Substitutions in a minibinder against a putative 3-methyladenine DNA glycosylase

The target, a putative 3-methyladenine DNA glycosylase from Burkholderiaceae: MKTSALEVGDSRAAPVAIIALAREELPVDTVQLARFMVGKYLVHDLPQGRVSGRLVETEAYPLGDSTSHAYRGLRRYNAALFRPPGHAYVRLVYGASYMINMSAEAEGLGAAVLFRAVEPVGGIALMRERRGEVAAIDLARGPGRLCAAFDIGPEHDGADLCAGGALWIGRAADESARAASRAVAATKRIGLSREMHALLRFYEPGSPFVSGPKRLLTAAR

The starting binder, 88 residues long: PPRTVDQIAALMDEVIAEFARQLREVAAAGSGDDAEDEMEEIGEAQGDKLTDLYDEYKALEPNATDAEKARIEELERKFDDVEERGGR

Predicted structure:
Amino acid sequence: MKTSALEVGDSRAAPVAIIALAREELPVDTVQLARFMVGKYLVHDLPQGRVSGRLVETEAYPLGDSTSHAYRGLRRYNAALFRPPGHAYVRLVYGASYMINMSAEAEGLGAAVLFRAVEPVGGIALMRERRGEVAAIDLARGPGRLCAAFDIGPEHDGADLCAGGALWIGRAADESARAASRAVAATKRIGLSREMHALLRFYEPGSPFVSGPKRLLTAAR
Amino acid sequence: PPRTVDQIAALMDEVIAEFARQLREVAAAGSGDDAEDEMEEIGEAQGDKLTDLYDEYKALEPNATDAEKARIEELERKFDDVEERGGR
């Protein structure tokens, strides 16, 4: 069996078997959902092959949060935020980058979890084709970066991540063994001046794939 | 004294113009991951300013005219357009 030339993020062990998450497995509460998704998997089945990775950083945008795109109510661009839990909300920002959120809470309520960073697991070569000459550790270390690496764009807005489509969320088949040794830390959300007292950013402590300033990588435990 | 809807709208226009200007400056200076990170910081700061003004307007909304409501909605759309298009 040939090992890929991409060392960082590639497994030298057997590939991780990933099982799709059912919608009913998702915690209803937005904050619990954001914490729950750390250690879960994002998968995109492309014609060229599967790209996959383990979520290492999320942010919660609960009901009534003044920093959320849903705060000012339903708009044409944010309709996916108001779908039942597990739907992608994908938006172009800054002219060049996409961000992917997942809807949370009951239908008609505008709450979401932002996927901020992923540790790449499969399809590293495909990710590099999209990301260009960046270090392997930087392939999906940020919301725009992960969308580029996973080929996530406007056609995925509103996609049901729990309905067996090409873009989906999952867990490792051996998750119980993995999760027993893994911690999830909480800290302030990155780049916000409002709601700063709320610990709504969840991440895997010690992971080099977590985004944002390095000083924040050693906060909160 | 409390601001009027017109004063709030004028301030929202200023936030939108500054947001677009800052995003264009970052785009002109470079691209890639560092530029994206800086744009995120800008978007957060300007979004907070816009949300503060929106909250102030919401206190006035019960007595606002249809024209005033429509103007605020248009300004919100303009902000979202700037965020999406990167100020271009």

The site is rich in arginine. The binder's second helix runs from target Arg131 and Arg145, past Arg116, to the loops bearing Arg194 and Tyr71. Its third helix meets target Arg72, Arg75 and the stretch from Arg91 to Gly95, while its first helix touches target Tyr94.

Nothing here has been assayed: all structures and effects on binding are model predictions. Each step alters the binder and is compared with the best design so far.

1. With Thr51→Asn, the binder's predicted association with the target seems to hold. In the second helix, threonine rests against target Ser66, Tyr71 and Arg194. Asparagine keeps the Tyr71 contact and hydrogen-bonds to target Arg72 and the Ser66 backbone, apparently an even trade. Threonine stays.

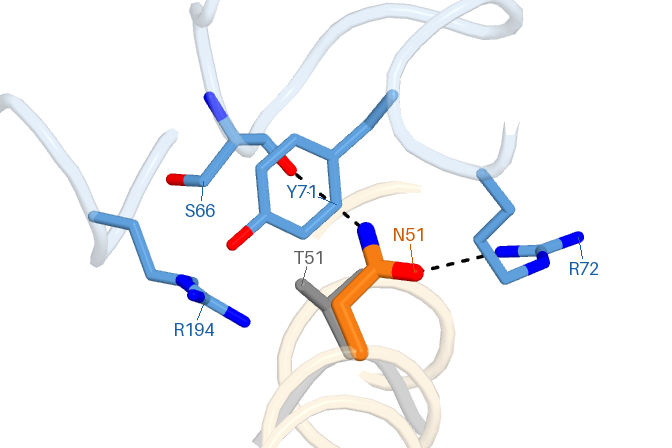
Thr51→Asn, with the old side chain in gray, the new one in orange, and target Ser66, Tyr71, Arg72 and Arg194 in blue. Here and below, any dashes link polar atoms that lie close in one sampled model; some don't hold up in repeat predictions, and the text doesn't count them.

2. Gly86→Tyr is computed to be unfavorable for binding. This glycine, in the binder's closing loop, only grazes target Tyr94 and Gly95. A bulky ring may not fit there, but the variant cannot be placed reliably, so the cause is uncertain. Glycine is kept.

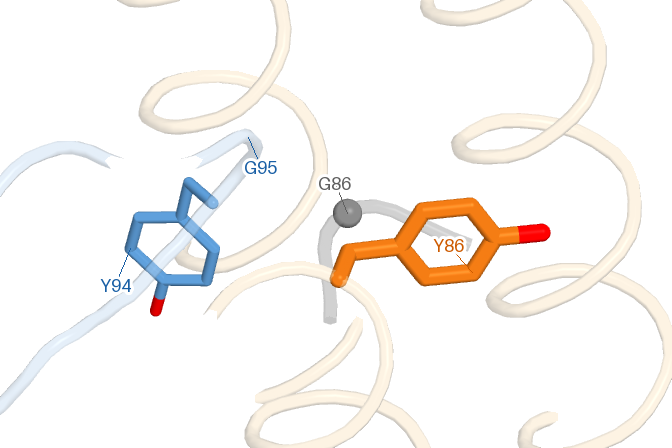
Gly86→Tyr beside target Tyr94 and Gly95.

3. The Glu83→Asp variant's affinity is estimated to be lower than that of the best design so far. From the third helix, glutamate hydrogen-bonds to target His69, forms a salt bridge with Arg91 and pairs backbone to backbone with Tyr94. Aspartate has the same charge but is one carbon shorter, so it may fall short of these partners. No dependable structure confirms this, and the substitution is dropped.

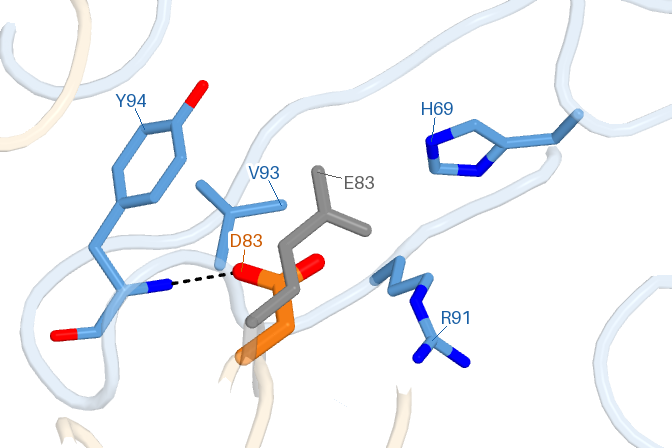
Glu83→Asp with target His69, Arg91, Val93 and Tyr94.

4. With Asp52→Tyr, modelled binding appears about the same. The second helix gives up a salt bridge to target Arg194, and tyrosine finds no lasting partner. The bridge may be dispensable because binder Asp55 also pairs with that arginine. Aspartate remains.

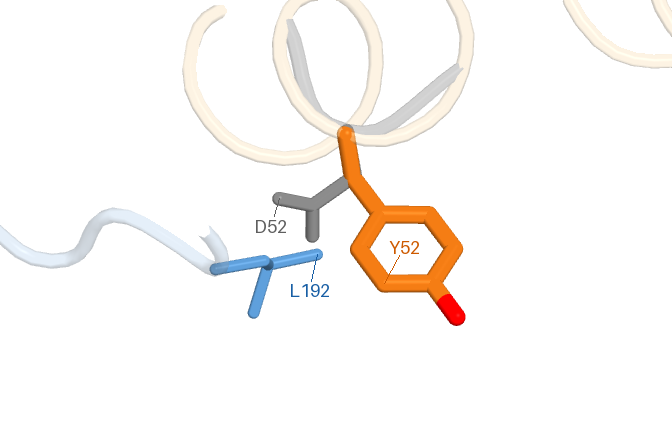
Asp52→Tyr near target Leu192, with the earlier binder superimposed on the new pose.

5. Glu83→Phe has no clear predicted effect. Glutamate's side-chain bonds disappear, but the backbone bond to target Tyr94 survives, and the ring lies against target His69, Val93, Tyr94 and Met99. Elsewhere, binder Glu44 gains contact with target Ile190, and binder Asp48 loses a hydrogen bond to target Ser193. Nonpolar contact plausibly compensates in a way that the short aspartate cannot. Glutamate stays.

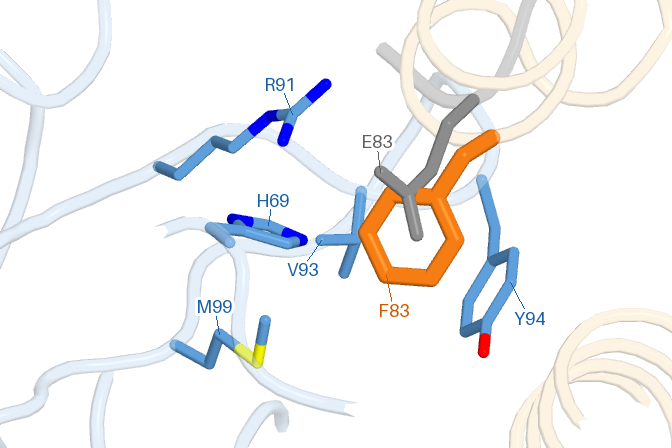
Glu83→Phe among target His69, Arg91, Val93, Tyr94 and Met99.

6. The Glu44→Asp variant's estimated affinity is close to that of the best design so far. Glutamate, midway along the second helix, lies against target Gly191 and Leu192, whereas aspartate just brushes Ile190. Binder Thr51 also loses contact with target Arg194. These contacts seem to contribute little, and the design is left unchanged.

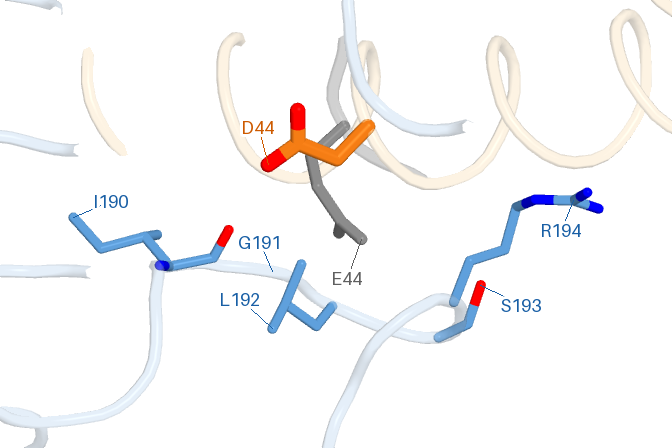
Glu44→Asp alongside the target loop from Ile190 to Arg194.

7. With Arg77→Leu, the association is predicted to hold steady. This third-helix arginine has no stable target contact, and leucine only skims target Arg75. Simply removing a positive charge near that arginine appears to offer little, so leucine is not adopted.

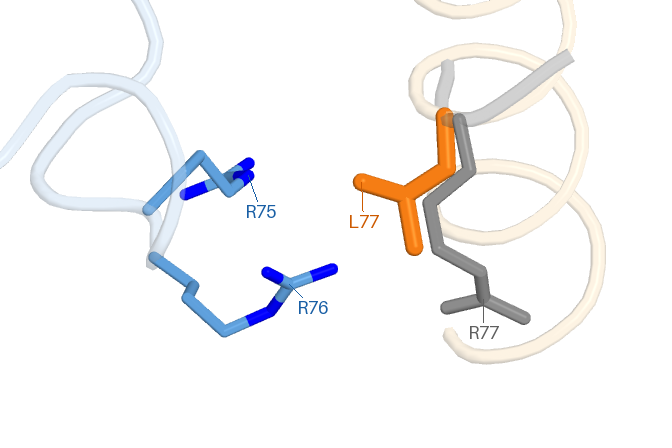
Arg77→Leu near target Arg75 and Arg76.

8. Glu36→Ala is computed to be roughly neutral. In the second helix, glutamate sits against target Ser97 and Gly144, hydrogen-bonding to the serine and the glycine backbone. Alanine hardly reaches Ser97, and the binder shifts position, which may offset the loss. Glutamate is retained.

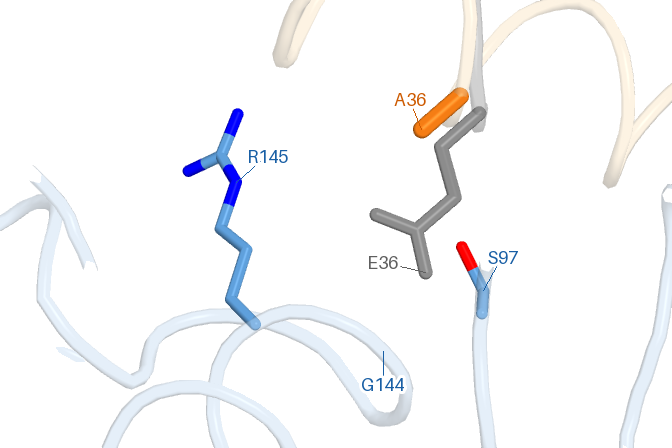
Glu36→Ala with target Ser97, Gly144 and Arg145.

9. The variant combining Glu36→Ile and Asp37→Asn has a lower estimated affinity than the best design so far. It removes both the glutamate that bonds to target Ser97 and Gly144 and the charge that pairs with target Arg145. Losing two acids beside a basic patch may be too costly, but no reliable pose emerges and neither substitution is tested alone. Both are discarded.

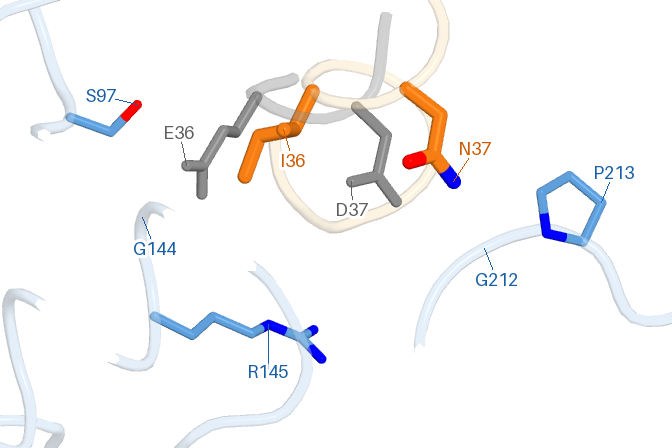
Glu36→Ile and Asp37→Asn with target Ser97, Gly144, Arg145, Gly212 and Pro213.

10. With Tyr54→Asn, the predicted association seems to improve. Tyrosine, late in the second helix, leans on target Arg72, while asparagine has no steady partner. The binder repositions: its Thr51 trades target Arg194 for Thr67, and its Asp48 loses a hydrogen bond to target Ser193. These contacts do not readily explain the gain. Asn54 is carried forward.

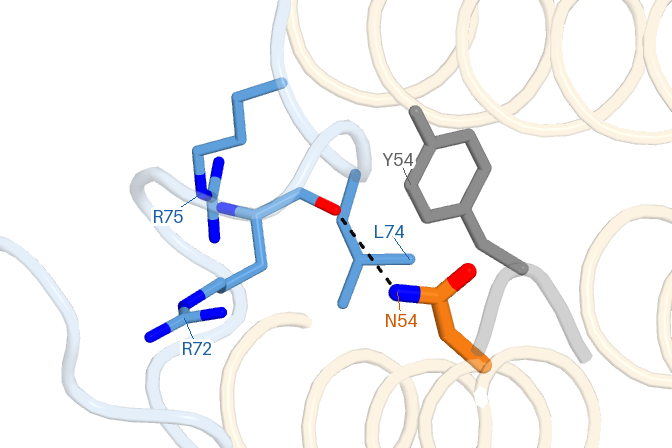
Tyr54→Asn near target Arg72, Leu74 and Arg75.

11. Glu44→Arg together with Arg77→Asp is predicted to be favorable. Binder Glu44 touches target Ile190 in the current pose. Its replacement forms a salt bridge with target Glu59, hydrogen-bonds to Tyr61 and the Ile190 backbone, and lies along Gly191 and Leu192, although it approaches the like charge of target Arg116. At binder position 77, previously unpaired, aspartate bridges to target Arg75. The pose shifts too, and among other changes binder Asp48 regains its bond to target Ser193. Both charge reversals find a complementary partner, so either or both may account for the gain. Both are kept.

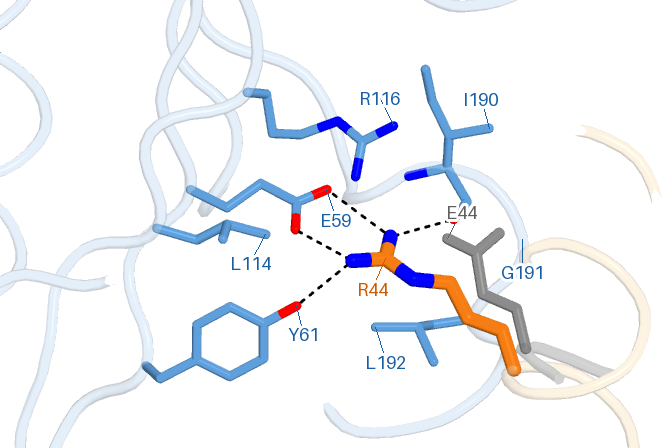
Glu44→Arg among target Glu59, Tyr61, Leu114, Arg116 and Ile190 to Leu192.

12. The Glu76→Pro variant's affinity is estimated to be near that of the best design so far. Proline still touches target Arg72 from the third helix but cannot keep the salt bridge. Binder Glu40 and Glu83 gain contact with target Tyr94 as binder Leu23 loses it, and contacts with target Arg76 and Tyr77 lapse. The changes may roughly cancel, and glutamate stays.

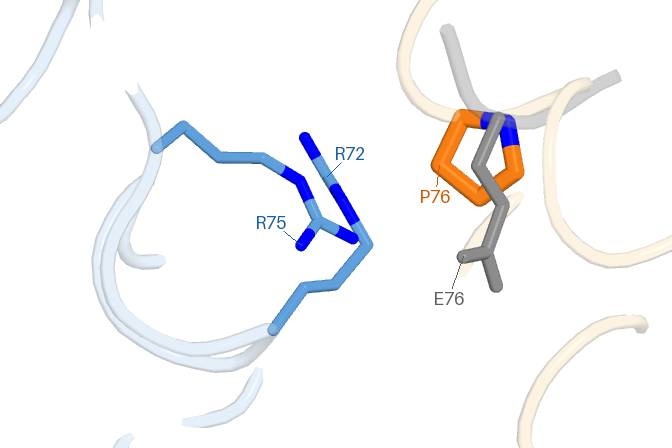
Glu76→Pro beside target Arg72 and Arg75.

13. With Thr51→Val, the modelled association seems unchanged. Valine has nearly the same shape and meets the same target residues, Ser66 and Arg194, though binder Glu84 loses a salt bridge to target Arg91. The threonine hydroxyl appears unnecessary, but valine offers no advantage and is not kept.

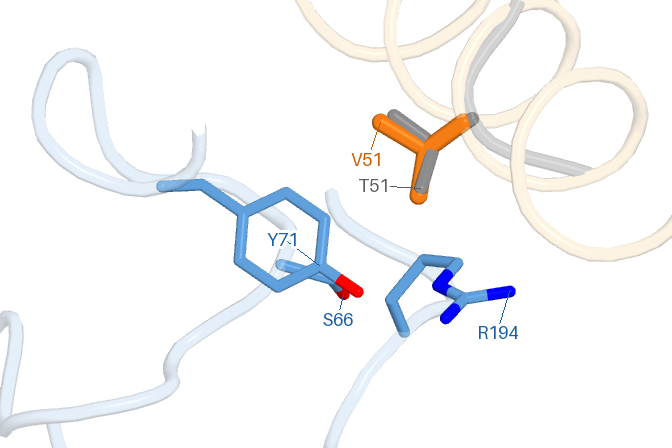
Thr51→Val with target Ser66, Tyr71 and Arg194.

14. Asn54→Tyr is computed to favor binding. Asparagine scarcely reaches target Tyr71, whereas the ring rests on both Tyr71 and Arg72. Binder Asp55 also gains packing against target Tyr71, and binder Glu76 against target Arg75. This reverses step 10, yet both steps rank as gains, which suggests that the ring's value depends on the pose adopted with binder Arg44 and Asp77. Tyrosine is carried forward.

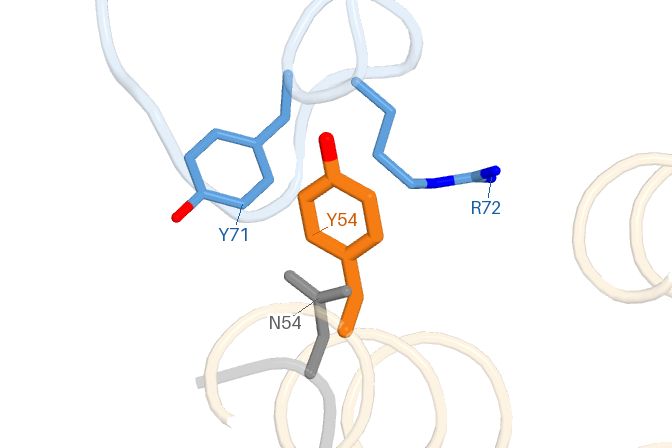
Asn54→Tyr beside target Tyr71 and Arg72.

15. The Glu40→Thr variant's estimated affinity falls below that of the best design so far. Glutamate reaches from the second helix to form a salt bridge with target Arg116, while threonine merely grazes target Tyr94. Binder Glu36, Asp48 and Thr51 also lose contacts. The acid may be especially useful because it offsets the charge of target Arg116 near binder Arg44. Glutamate is retained.

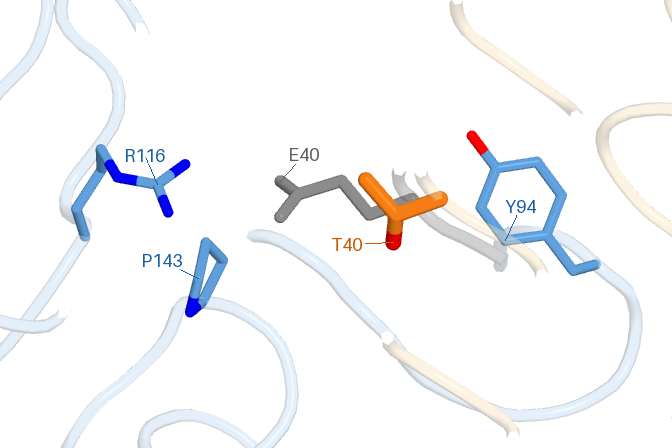
Glu40→Thr with target Tyr94, Arg116 and Pro143.

16. With Asp48→Tyr, the predicted association deteriorates sharply. This second-helix aspartate nestles against target Leu192 and Arg194 and hydrogen-bonds to both the backbone and side chain of Ser193. Tyrosine touches all three, plus target Thr67, but makes neither bond, and binder Glu84 loses its bridge to target Arg91. The loop seems to suit a compact hydrogen-bond acceptor, for which added bulk is a poor replacement. Aspartate stays.

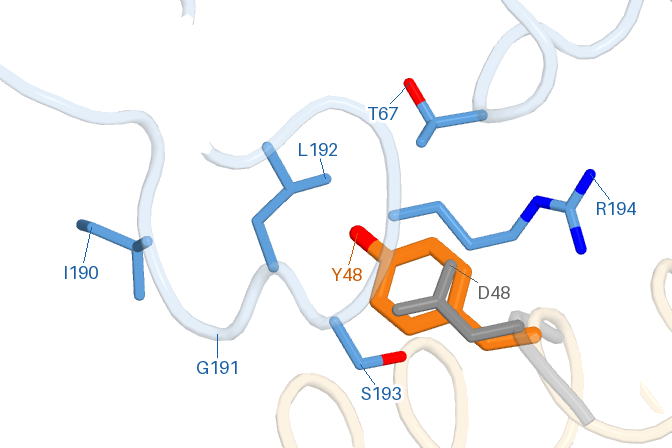
Asp48→Tyr with target Thr67 and the loop from Ile190 to Arg194.

17. Arg88→Pro has no appreciable computed effect. The binder's last residue loses its hydrogen bond to the backbone of target Gly95, proline makes no lasting contact, and binder Glu83 no longer rests on target Val93. The tip of the chain probably matters little, and arginine remains.

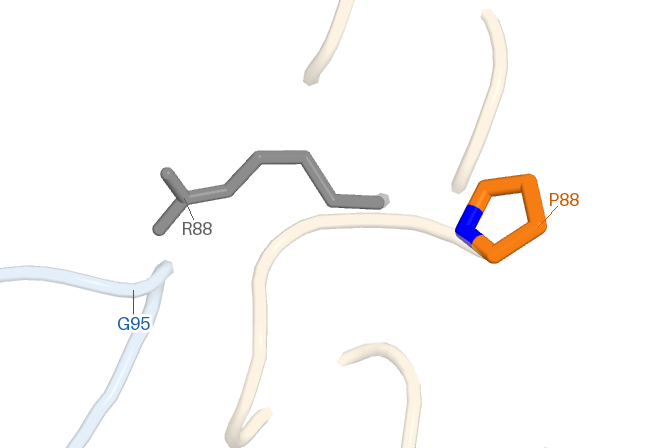
Arg88→Pro near target Gly95.

The best design overall is the one from step 14: PPRTVDQIAALMDEVIAEFARQLREVAAAGSGDDAEDEMEEIGRAQGDKLTDLYDEYKALEPNATDAEKARIEELEDKFDDVEERGGR

It differs from the start only by Glu44→Arg and Arg77→Asp, since position 54 returns to tyrosine. It is predicted to bind far better than the starting design, and its interface is modelled with confidence.

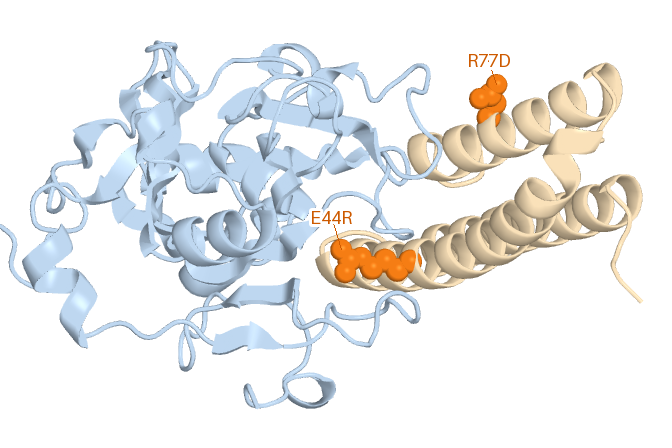
The whole final complex, with the target in pale blue, the binder in pale orange, and the Glu44→Arg and Arg77→Asp side chains as orange spheres.

The predictions favor a largely acidic binder face matched to the target's arginines. The clearest preferences are a short acid at binder position 48, bonded to target Ser193, and a long acid at 40, reaching target Arg116. They also favor arginine at 44, facing target Glu59 and Tyr61, in combination with aspartate at 77, facing target Arg75. With that pair present, tyrosine at 54 is preferred to asparagine. Binder Asp33, Asp55, Glu76, Asp80 and Glu84 supply further modelled salt bridges, though only Glu76 is varied, with little effect.

Binder position 83 appears to need reach, whether from glutamate or phenylalanine, while 51, 52 and 88 tolerate the replacements tried and 36 accepts alanine. The predictions disfavor tyrosine at 48 most strongly, and also threonine at 40, aspartate at 83, tyrosine at 86, and isoleucine at 36 combined with asparagine at 37.